# Designing a minibinder against an effector protein

The target is an effector protein from Agaricomycetes incertae sedis.

Target sequence: MFSLTSSQAKSEMPPKSKSNPQELVKAFVNIAPAATYTFDGDRDSDSAQLCRRERGKPEQCIQVSMQAKKLFETMQNMGYFCQLPFDPSQTHMECTRISK

Starting binder sequence: QFNFFENFKSEKEIKEYFEKFLNEQIEQAKGLPKKKSEKIIKDLNILLDAIKSKKEIKREEFLNAAIGKVGKSALIMIDYAFDQLEEYKKKQ

Here is the predicted structure of the unmutated complex.
């Protein structure tokens, strides 16, 4: 109610702020499962950025509240092969789906 | 589900995996413009030499040697490899 107790509270619709990091990753990837996904994050951070690359489209990114190590595991559990980019000066990881 | 990493059964296996990985990264770096590649190759060789000097390398030794020599994603891979080893040991 205190977003609700500002002087303009409505009878409805508190904003939804709940996020499940696993659910966010799954939803983001399921929009375009065949795309290439990249992520970057510090080893000690509780947050990582996950980006979608599709030919002919601008890159789209989300911030997820999970360690990059957990994101790495999550992507692999969804059937993605994650590897370092060809250019070793780049710090991100690249994940592509492989057929089962 | 599947896991792209080999199941590591020992610190020696982790060391051997990353020795091969670092040699591949060094070869790839030779394809970059010279100014960019010289520092990368130097740093990778420093890390490679550090881990080759040991029969086994522990998590903190490897990570400490790798900081400043490789990118963030490589540190994540090293850290994850040790997590896989710990999971293997728990199942024994």
């Amino acid at each position: 109610m205190f977003s609700l107790t500002s002087s303009q509270a409505k009878s409805e619709m508190p904003p939804k702020s709940k996020s499940n990091p696993q659910e966010l990753v799954k939803a983001f990837v399921n929009i375009a499962p065949a795309a290439t996904y990249t992520f970057d994050g510090d080893r000690d951070s509780d947050s990582a950025q996950l980006c979608r690359r599709e030919r002919g489209k601008p890159e789209q990114c989300i911030q997820v509240s999970m360690q990059a190590k957990k994101l790495f595991e999550t992507m692999q559990n969804m059937g993605y092969f994650c590897q370092l980019p060809f250019d070793p000066s780049q710090t991100h990881m690249e994940c592509t789906r492989i057929s089962k | 589900q599947f896991n792209f990493f080999e199941n590591f059964k020992s610190e020696k296996e982790i060391k051997e995996y990353f020795e091969k990985f670092l040699n591949e990264q060094i070869e790839q770096a030779k394809g970059l413009p010279k100014k960019k590649s010289e520092k990368i190759i130097k740093d990778l060789n420093i890390l490679l030499d550090a881990i080759k000097s040991k029969k086994e390398i522990k998590r903190e030794e490897f990570l400490n040697a790798a900081i400043g020599k490789v990118g963030k994603s490589a540190l994540i891979m090293i850290d994850y490899a040790f997590d896989q080893l710990e999971e293997y040991k728990k199942k024994q």

Every verdict on binding here comes from a prediction, with structures and outcomes alike computed rather than measured.

(1) What happens when the starting binder takes p.Asp79Phe in helix 4? The change is predicted to be severely damaging. Asp79 lies against the target's Arg43 and Lys69 and forms a salt bridge with the lysine, whereas the variant cannot be placed on the target with confidence. A neutral aromatic ring is probably a poor substitute for a carboxylate beside these positive side chains. The starting design remains the incumbent, the best so far and the basis for the next variant.

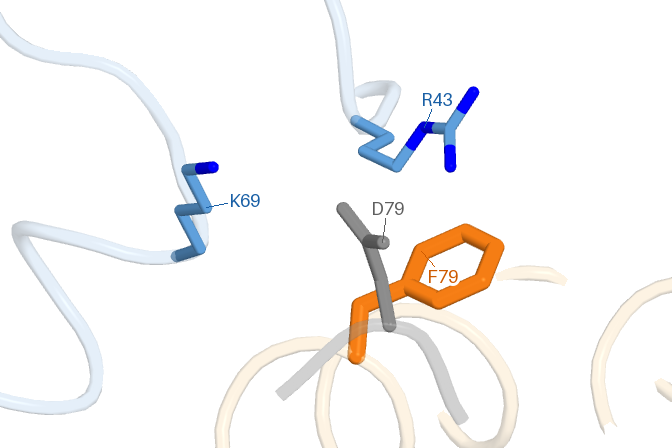
The binder's p.Asp79Phe beside target Arg43 and Lys69, with the old side chain in gray, the new one in orange and target residues in blue. The close-ups each come from a single predicted structure, whose polar contacts are dashed; the text counts only contacts that most of the models share.

(2) How does p.Gln25Arg in helix 1 fare? It is predicted to improve binding, and this variant becomes the incumbent. Gln25 only grazes the target's Leu84 and Pro88. Arginine settles against both and donates a hydrogen bond to the backbone of target Pro85. Its shape seems to suit this loop, offering a long hydrocarbon stem to the nonpolar side chains and a polar tip to the backbone.

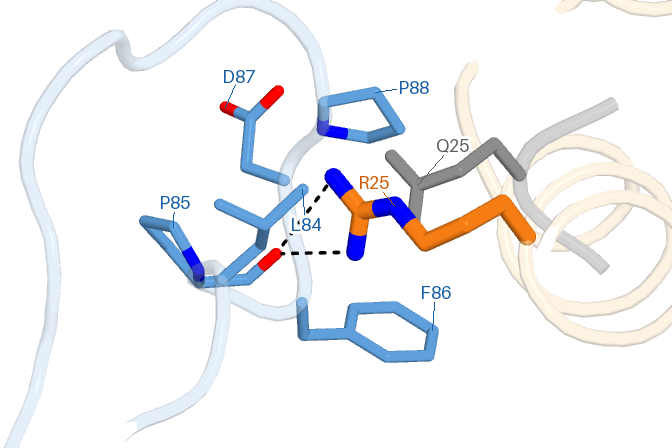
The p.Gln25Arg change beside the target loop from Leu84 to Pro88.

(3) And what about p.Arg25Ala at the same position? Alanine is predicted to impair binding, so Arg25 stays. A methyl group only skims the target's Pro88 and gives up both the packing on Leu84 and the bond to Pro85. The binder's Ser73 gains a backbone hydrogen bond with target Thr91, but that apparently does not make up for the lost reach.

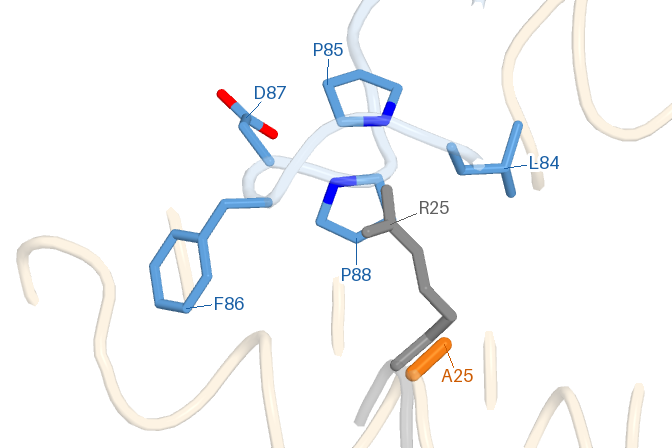
The p.Arg25Ala change with target Leu84, Pro85, Phe86, Asp87 and Pro88.

(4) What comes of combining p.Gln28Trp, p.Ala29Val and p.Gln84Tyr? The set is predicted to be highly damaging and is dropped. In the incumbent's helix 1, Gln28 rests on target Phe86 and Ala29 brushes target Pro88, while Gln84 in helix 4 just reaches target Glu73. The variant has no reliable binding arrangement. Every replacement is bulkier, so crowding is plausible, but no single change can be blamed.

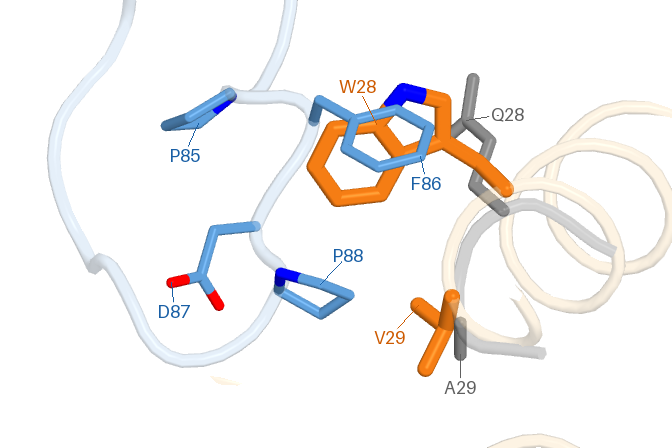
The p.Gln28Trp and p.Ala29Val changes laid onto the earlier design's pose, beside target Pro85 to Pro88.

(5) Back in helix 4, what does p.Asp79Gln do? It is predicted to impair binding sharply, and Asp79 is kept. Glutamine is polar but uncharged, so it cannot reproduce the salt bridge to target Lys69, and again no convincing complex emerges. With both an aromatic and a polar replacement faring badly, the negative charge looks like the useful property here.

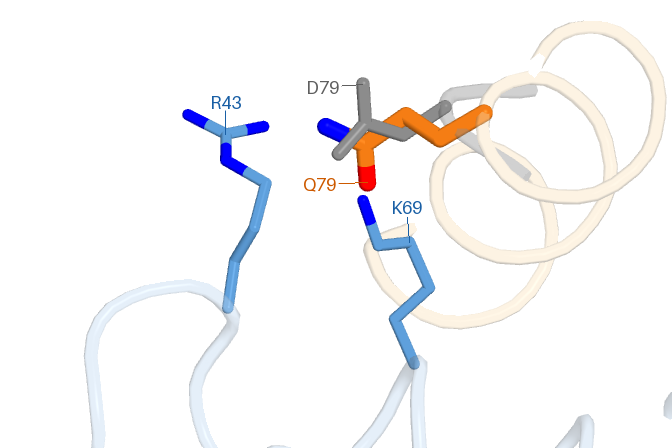
The p.Asp79Gln change next to target Arg43 and Lys69.

(6) How does the binder respond to p.Phe4Leu, p.Phe21Leu and p.Ile40Val together? The combination is predicted to be advantageous, and all three changes enter the incumbent. In the binder's opening loop, residue 4 trades packing on target Phe81 for a backbone hydrogen bond to Gln76. Leu21 in helix 1 has less contact with target Leu84 than phenylalanine does, and Val40 in helix 2 keeps target Pro88 but loses Ser89. Elsewhere, the binder's Phe2 and Ala74 pick up target Phe81 and Leu84 respectively, and its Ser73 gains a backbone bond with target Thr91. Smaller side chains may let the surfaces settle differently, though the credit cannot be divided.

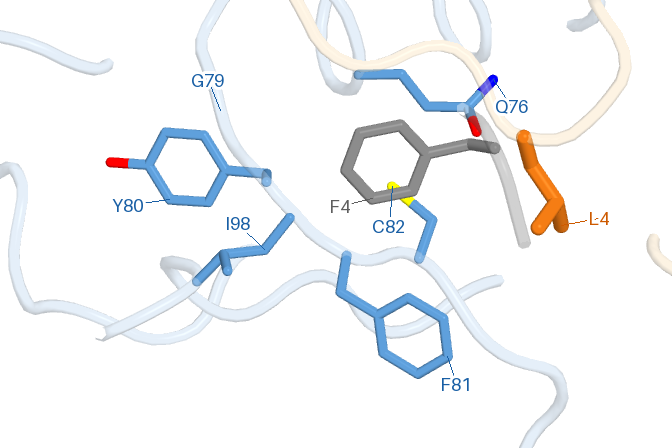
The p.Phe4Leu change among target residues including Gln76, Phe81 and Ile98.

(7) What is the effect of p.Phe2Thr, p.Arg25Leu and p.Leu75Gln? They are predicted to impair binding greatly, so the incumbent stands. The binder's Phe2 sits against target Gln76, Phe81 and Ile98 and shares a backbone bond with Asn77, while threonine finds no lasting contact. Leu25 only grazes target Leu84, without arginine's hydrogen bond, although Gln75 in helix 4 makes fuller contact with target Arg43. The whole binder shifts, and its Leu4, Phe5 and Gln28 lose contacts too. Weakening separate attachment points at once may explain the movement.

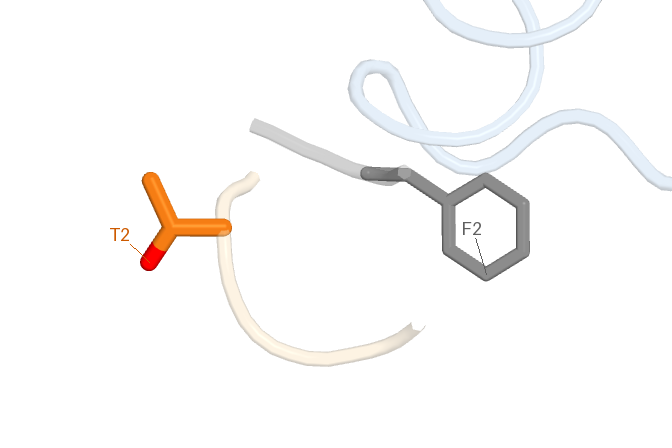
The p.Phe2Thr change with the old binder laid onto the new pose and no target residue near enough to draw.

(8) What does p.Val40Trp do in helix 2? It is predicted to be tolerated, with binding about the same, and Val40 stays. Tryptophan keeps the contact with target Pro88 and extends to Ser89. Meanwhile, binder Phe2 gains target Gly79, and binder Asp79 loses its packing against target Lys69. Position 40 seems to have room for a large ring but little to gain from one.

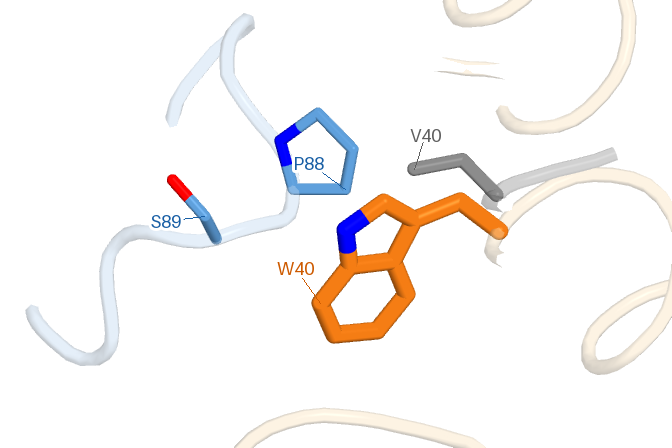
The p.Val40Trp change beside target Pro88 and Ser89.

(9) How does p.Ser73Tyr in helix 4 turn out? It is predicted to be very damaging and is not kept. Ser73 hydrogen-bonds to the backbone of the target's Thr91, His92 and Met93. Tyrosine loses those bonds, instead bonding to target Asp40 and spreading over a patch that includes Phe39 and Leu84. The binder's Phe2, Leu4 and Lys72 also give up contacts. Broader packing apparently cannot replace a small residue fitted closely to the target backbone.

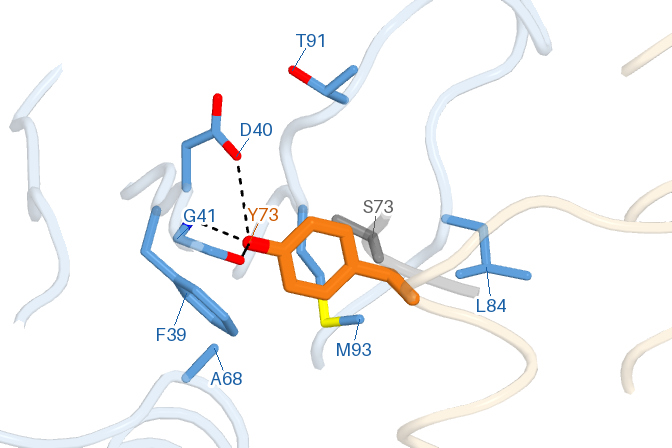
The p.Ser73Tyr change among target residues including Phe39, Asp40, Leu84, Thr91 and Met93.

(10) What follows from p.Leu75Met, p.Ile76Met and p.Tyr80Asn, all in helix 4? Together they are predicted to impair binding severely, leaving the incumbent in place. Leu75 hardly meets target Arg43, but Ile76 rests on target Ala68 and Lys69. The binder's Tyr80 covers target Lys69, Phe72 and Glu73, with a hydrogen bond to the glutamate. The variant's placement is too uncertain to read contacts from. Losing the ring and reshaping its neighbor could undermine this packing, but the changes are not tested separately.

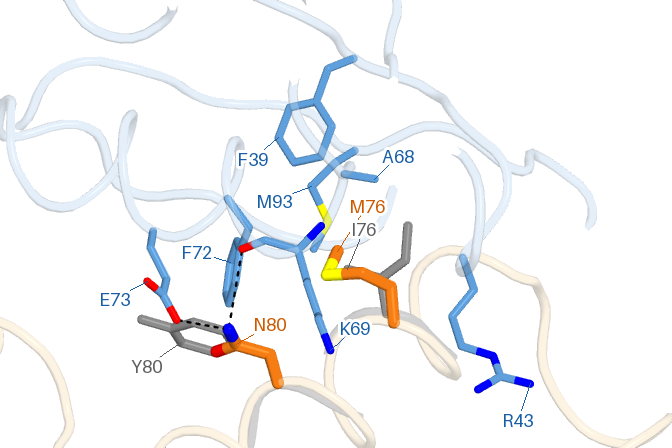
The p.Ile76Met and p.Tyr80Asn changes with target residues including Ala68, Lys69, Phe72 and Glu73.

(11) Where do p.Asn3Leu, p.Leu32Val and p.Lys72Gln lead? This set is predicted to be strongly damaging and is discarded. In the binder's loops, residue 3 remains marginal and residue 32 still meets target Pro88. In helix 4, however, Lys72's salt bridges to target Asp40 and Asp42 give way to a hydrogen bond from glutamine to the backbone of target Arg43. Binder Phe2 also loses target Ile98, and binder Ser73 loses its backbone-to-backbone bond with Thr91. The missing charge is a likely contributor, though it is not isolated.

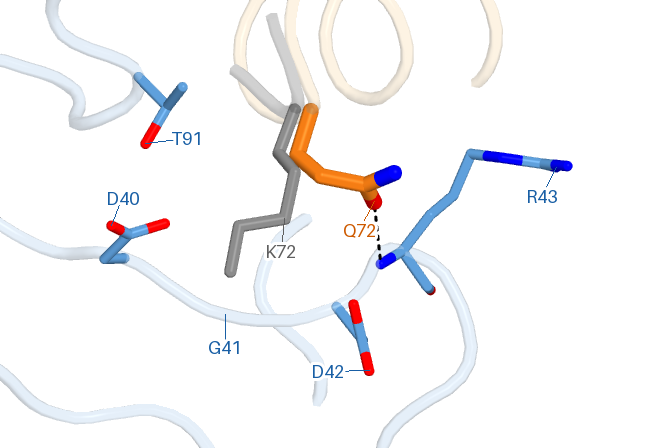
The p.Lys72Gln change near target Asp40, Asp42, Arg43 and Thr91.

(12) What about p.Arg25Val, p.Val40Leu and p.Lys72Thr? The three are predicted to impair binding, and none is carried forward. Val25 touches target Pro88 but lacks arginine's hold on Leu84 and Pro85, and binder Gln28 comes off target Phe86. Leu40 meets target Pro88 as valine does. Thr72 still lies against target Asp42 but forms no salt bridges. The losses at positions 25 and 72 seem the likeliest causes.

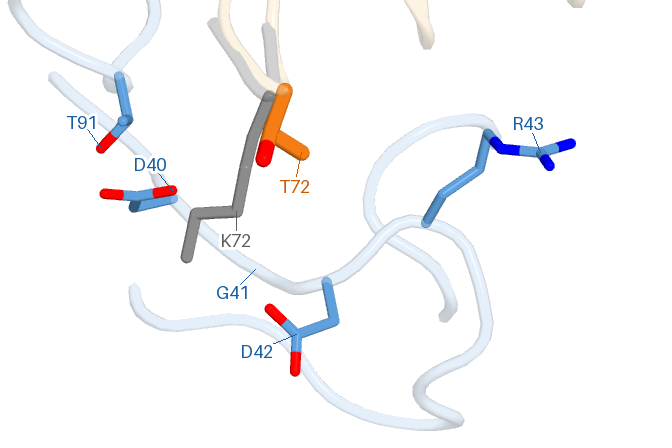
The p.Lys72Thr change near target Asp40, Asp42, Arg43 and Thr91.

(13) How does p.Lys72Arg do on its own? It is predicted to improve binding and joins the incumbent. Arginine keeps the salt bridges to target Asp40 and Asp42 and adds a hydrogen bond to Thr91. The binder's Lys36, Ser73 and Ile76 also gain packing on target Ser89, His92 and Arg43 respectively. The broad guanidinium group probably helps by preserving the positive charge while offering more hydrogen bond donors.

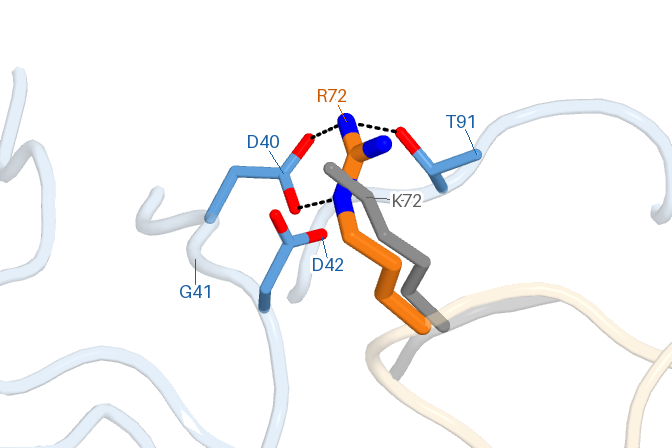
The p.Lys72Arg change with target Asp40, Gly41, Asp42 and Thr91.

(14) What results from p.Phe2His, p.Lys36Asn and p.Asp79Gln? The combination is predicted to be damaging, so the incumbent holds. His2 lacks phenylalanine's contact with target Ile98. In helix 2, Asn36 loses lysine's salt bridge to target Asp87 and hydrogen bond to Ser89. Gln79 stays against target Arg43 but has no bridge to Lys69. The setback is milder than with p.Asp79Gln alone in variant 5, so the cost of that change may depend on the surrounding sequence.

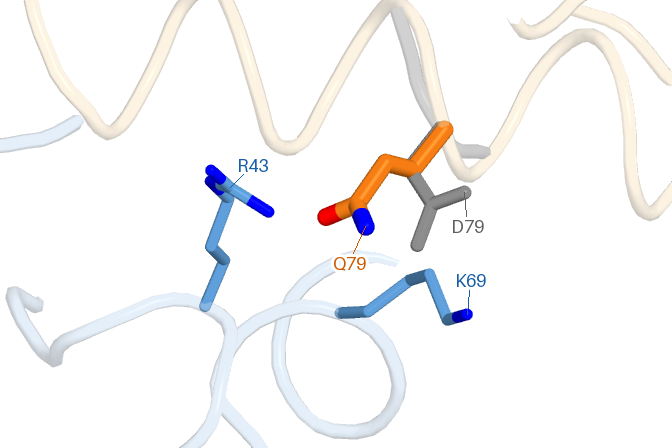
The p.Asp79Gln change alongside target Arg43 and Lys69.

(15) What difference does p.Leu21Asp make in helix 1? It is predicted to impair binding, and Leu21 remains. Both side chains only brush target Leu84, so the contacts do not explain the result. Aspartate might bring charge into a nonpolar setting or destabilize the binder's helix.

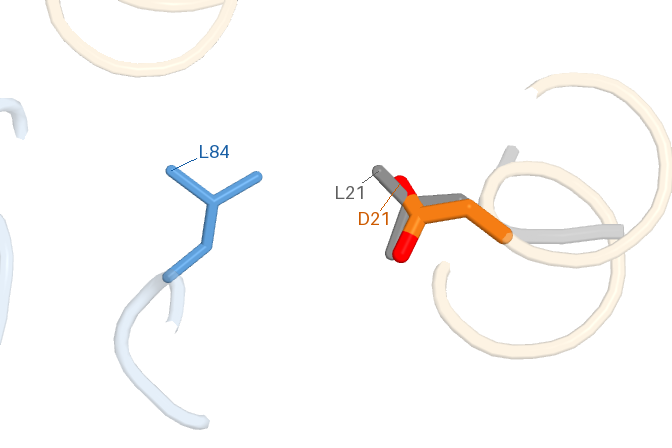
The p.Leu21Asp change beside target Leu84.

(16) How does p.Leu32His fare in the loop after helix 1? It is predicted to be damaging, and Leu32 is retained. Leucine lies against target Asp87 in the incumbent, while histidine rests on Phe86 instead. The binder's Lys36 and Ser73 lose packing on target Ser89 and His92 respectively, which suggests that the polar ring disturbs the fit along this target loop.

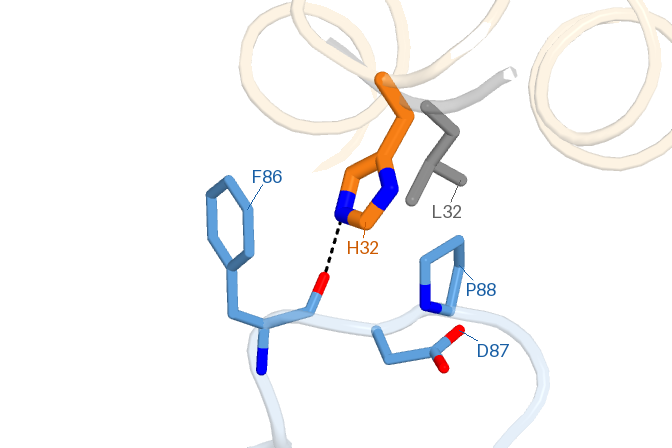
The p.Leu32His change with the old binder laid onto the new pose, beside target Phe86, Asp87 and Pro88.

The best design overall is variant 13, which is predicted to bind far better than the start. It carries p.Phe4Leu, p.Phe21Leu, p.Gln25Arg, p.Ile40Val and p.Lys72Arg, and its interface is modelled with confidence.

Final binder sequence: QFNLFENFKSEKEIKEYFEKLLNERIEQAKGLPKKKSEKVIKDLNILLDAIKSKKEIKREEFLNAAIGKVGRSALIMIDYAFDQLEEYKKKQ

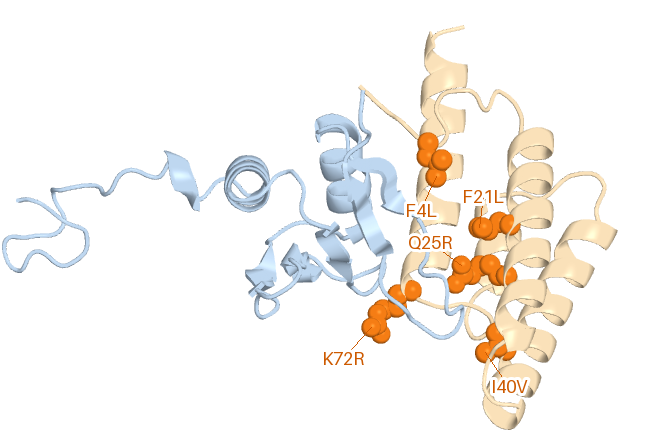
The whole final complex, with the target in pale blue, the binder in pale orange and side chains that differ from the start as orange spheres.

What does this target want from a binder? The predictions favor a helix 4 with matching charges: arginine at position 72 for the target's Asp40 and Asp42, and aspartate at 79, accompanied by Asp83, for the target's Lys69. Between them, they favor a small serine at 73 that bonds to the target backbone from Thr91 to Met93. The binder's Ile76, Met77 and Tyr80 supply nonpolar packing around target Ala68, Phe72 and Met93, although none is varied alone.

Along the target loop from Leu84 to Ser89, the predictions favor arginine at binder position 25, with leucine preferred to aspartate at 21 and to histidine at 32. Position 40 accepts valine or tryptophan. The binder's Lys36, paired with target Asp87, and its Phe2, resting on target Ile98, also look worth keeping, on evidence from combined changes. The moves to avoid are neutralizing position 72 or 79, shortening Arg25 and putting a bulky ring at 73, where touching more of the target comes with much weaker predicted binding.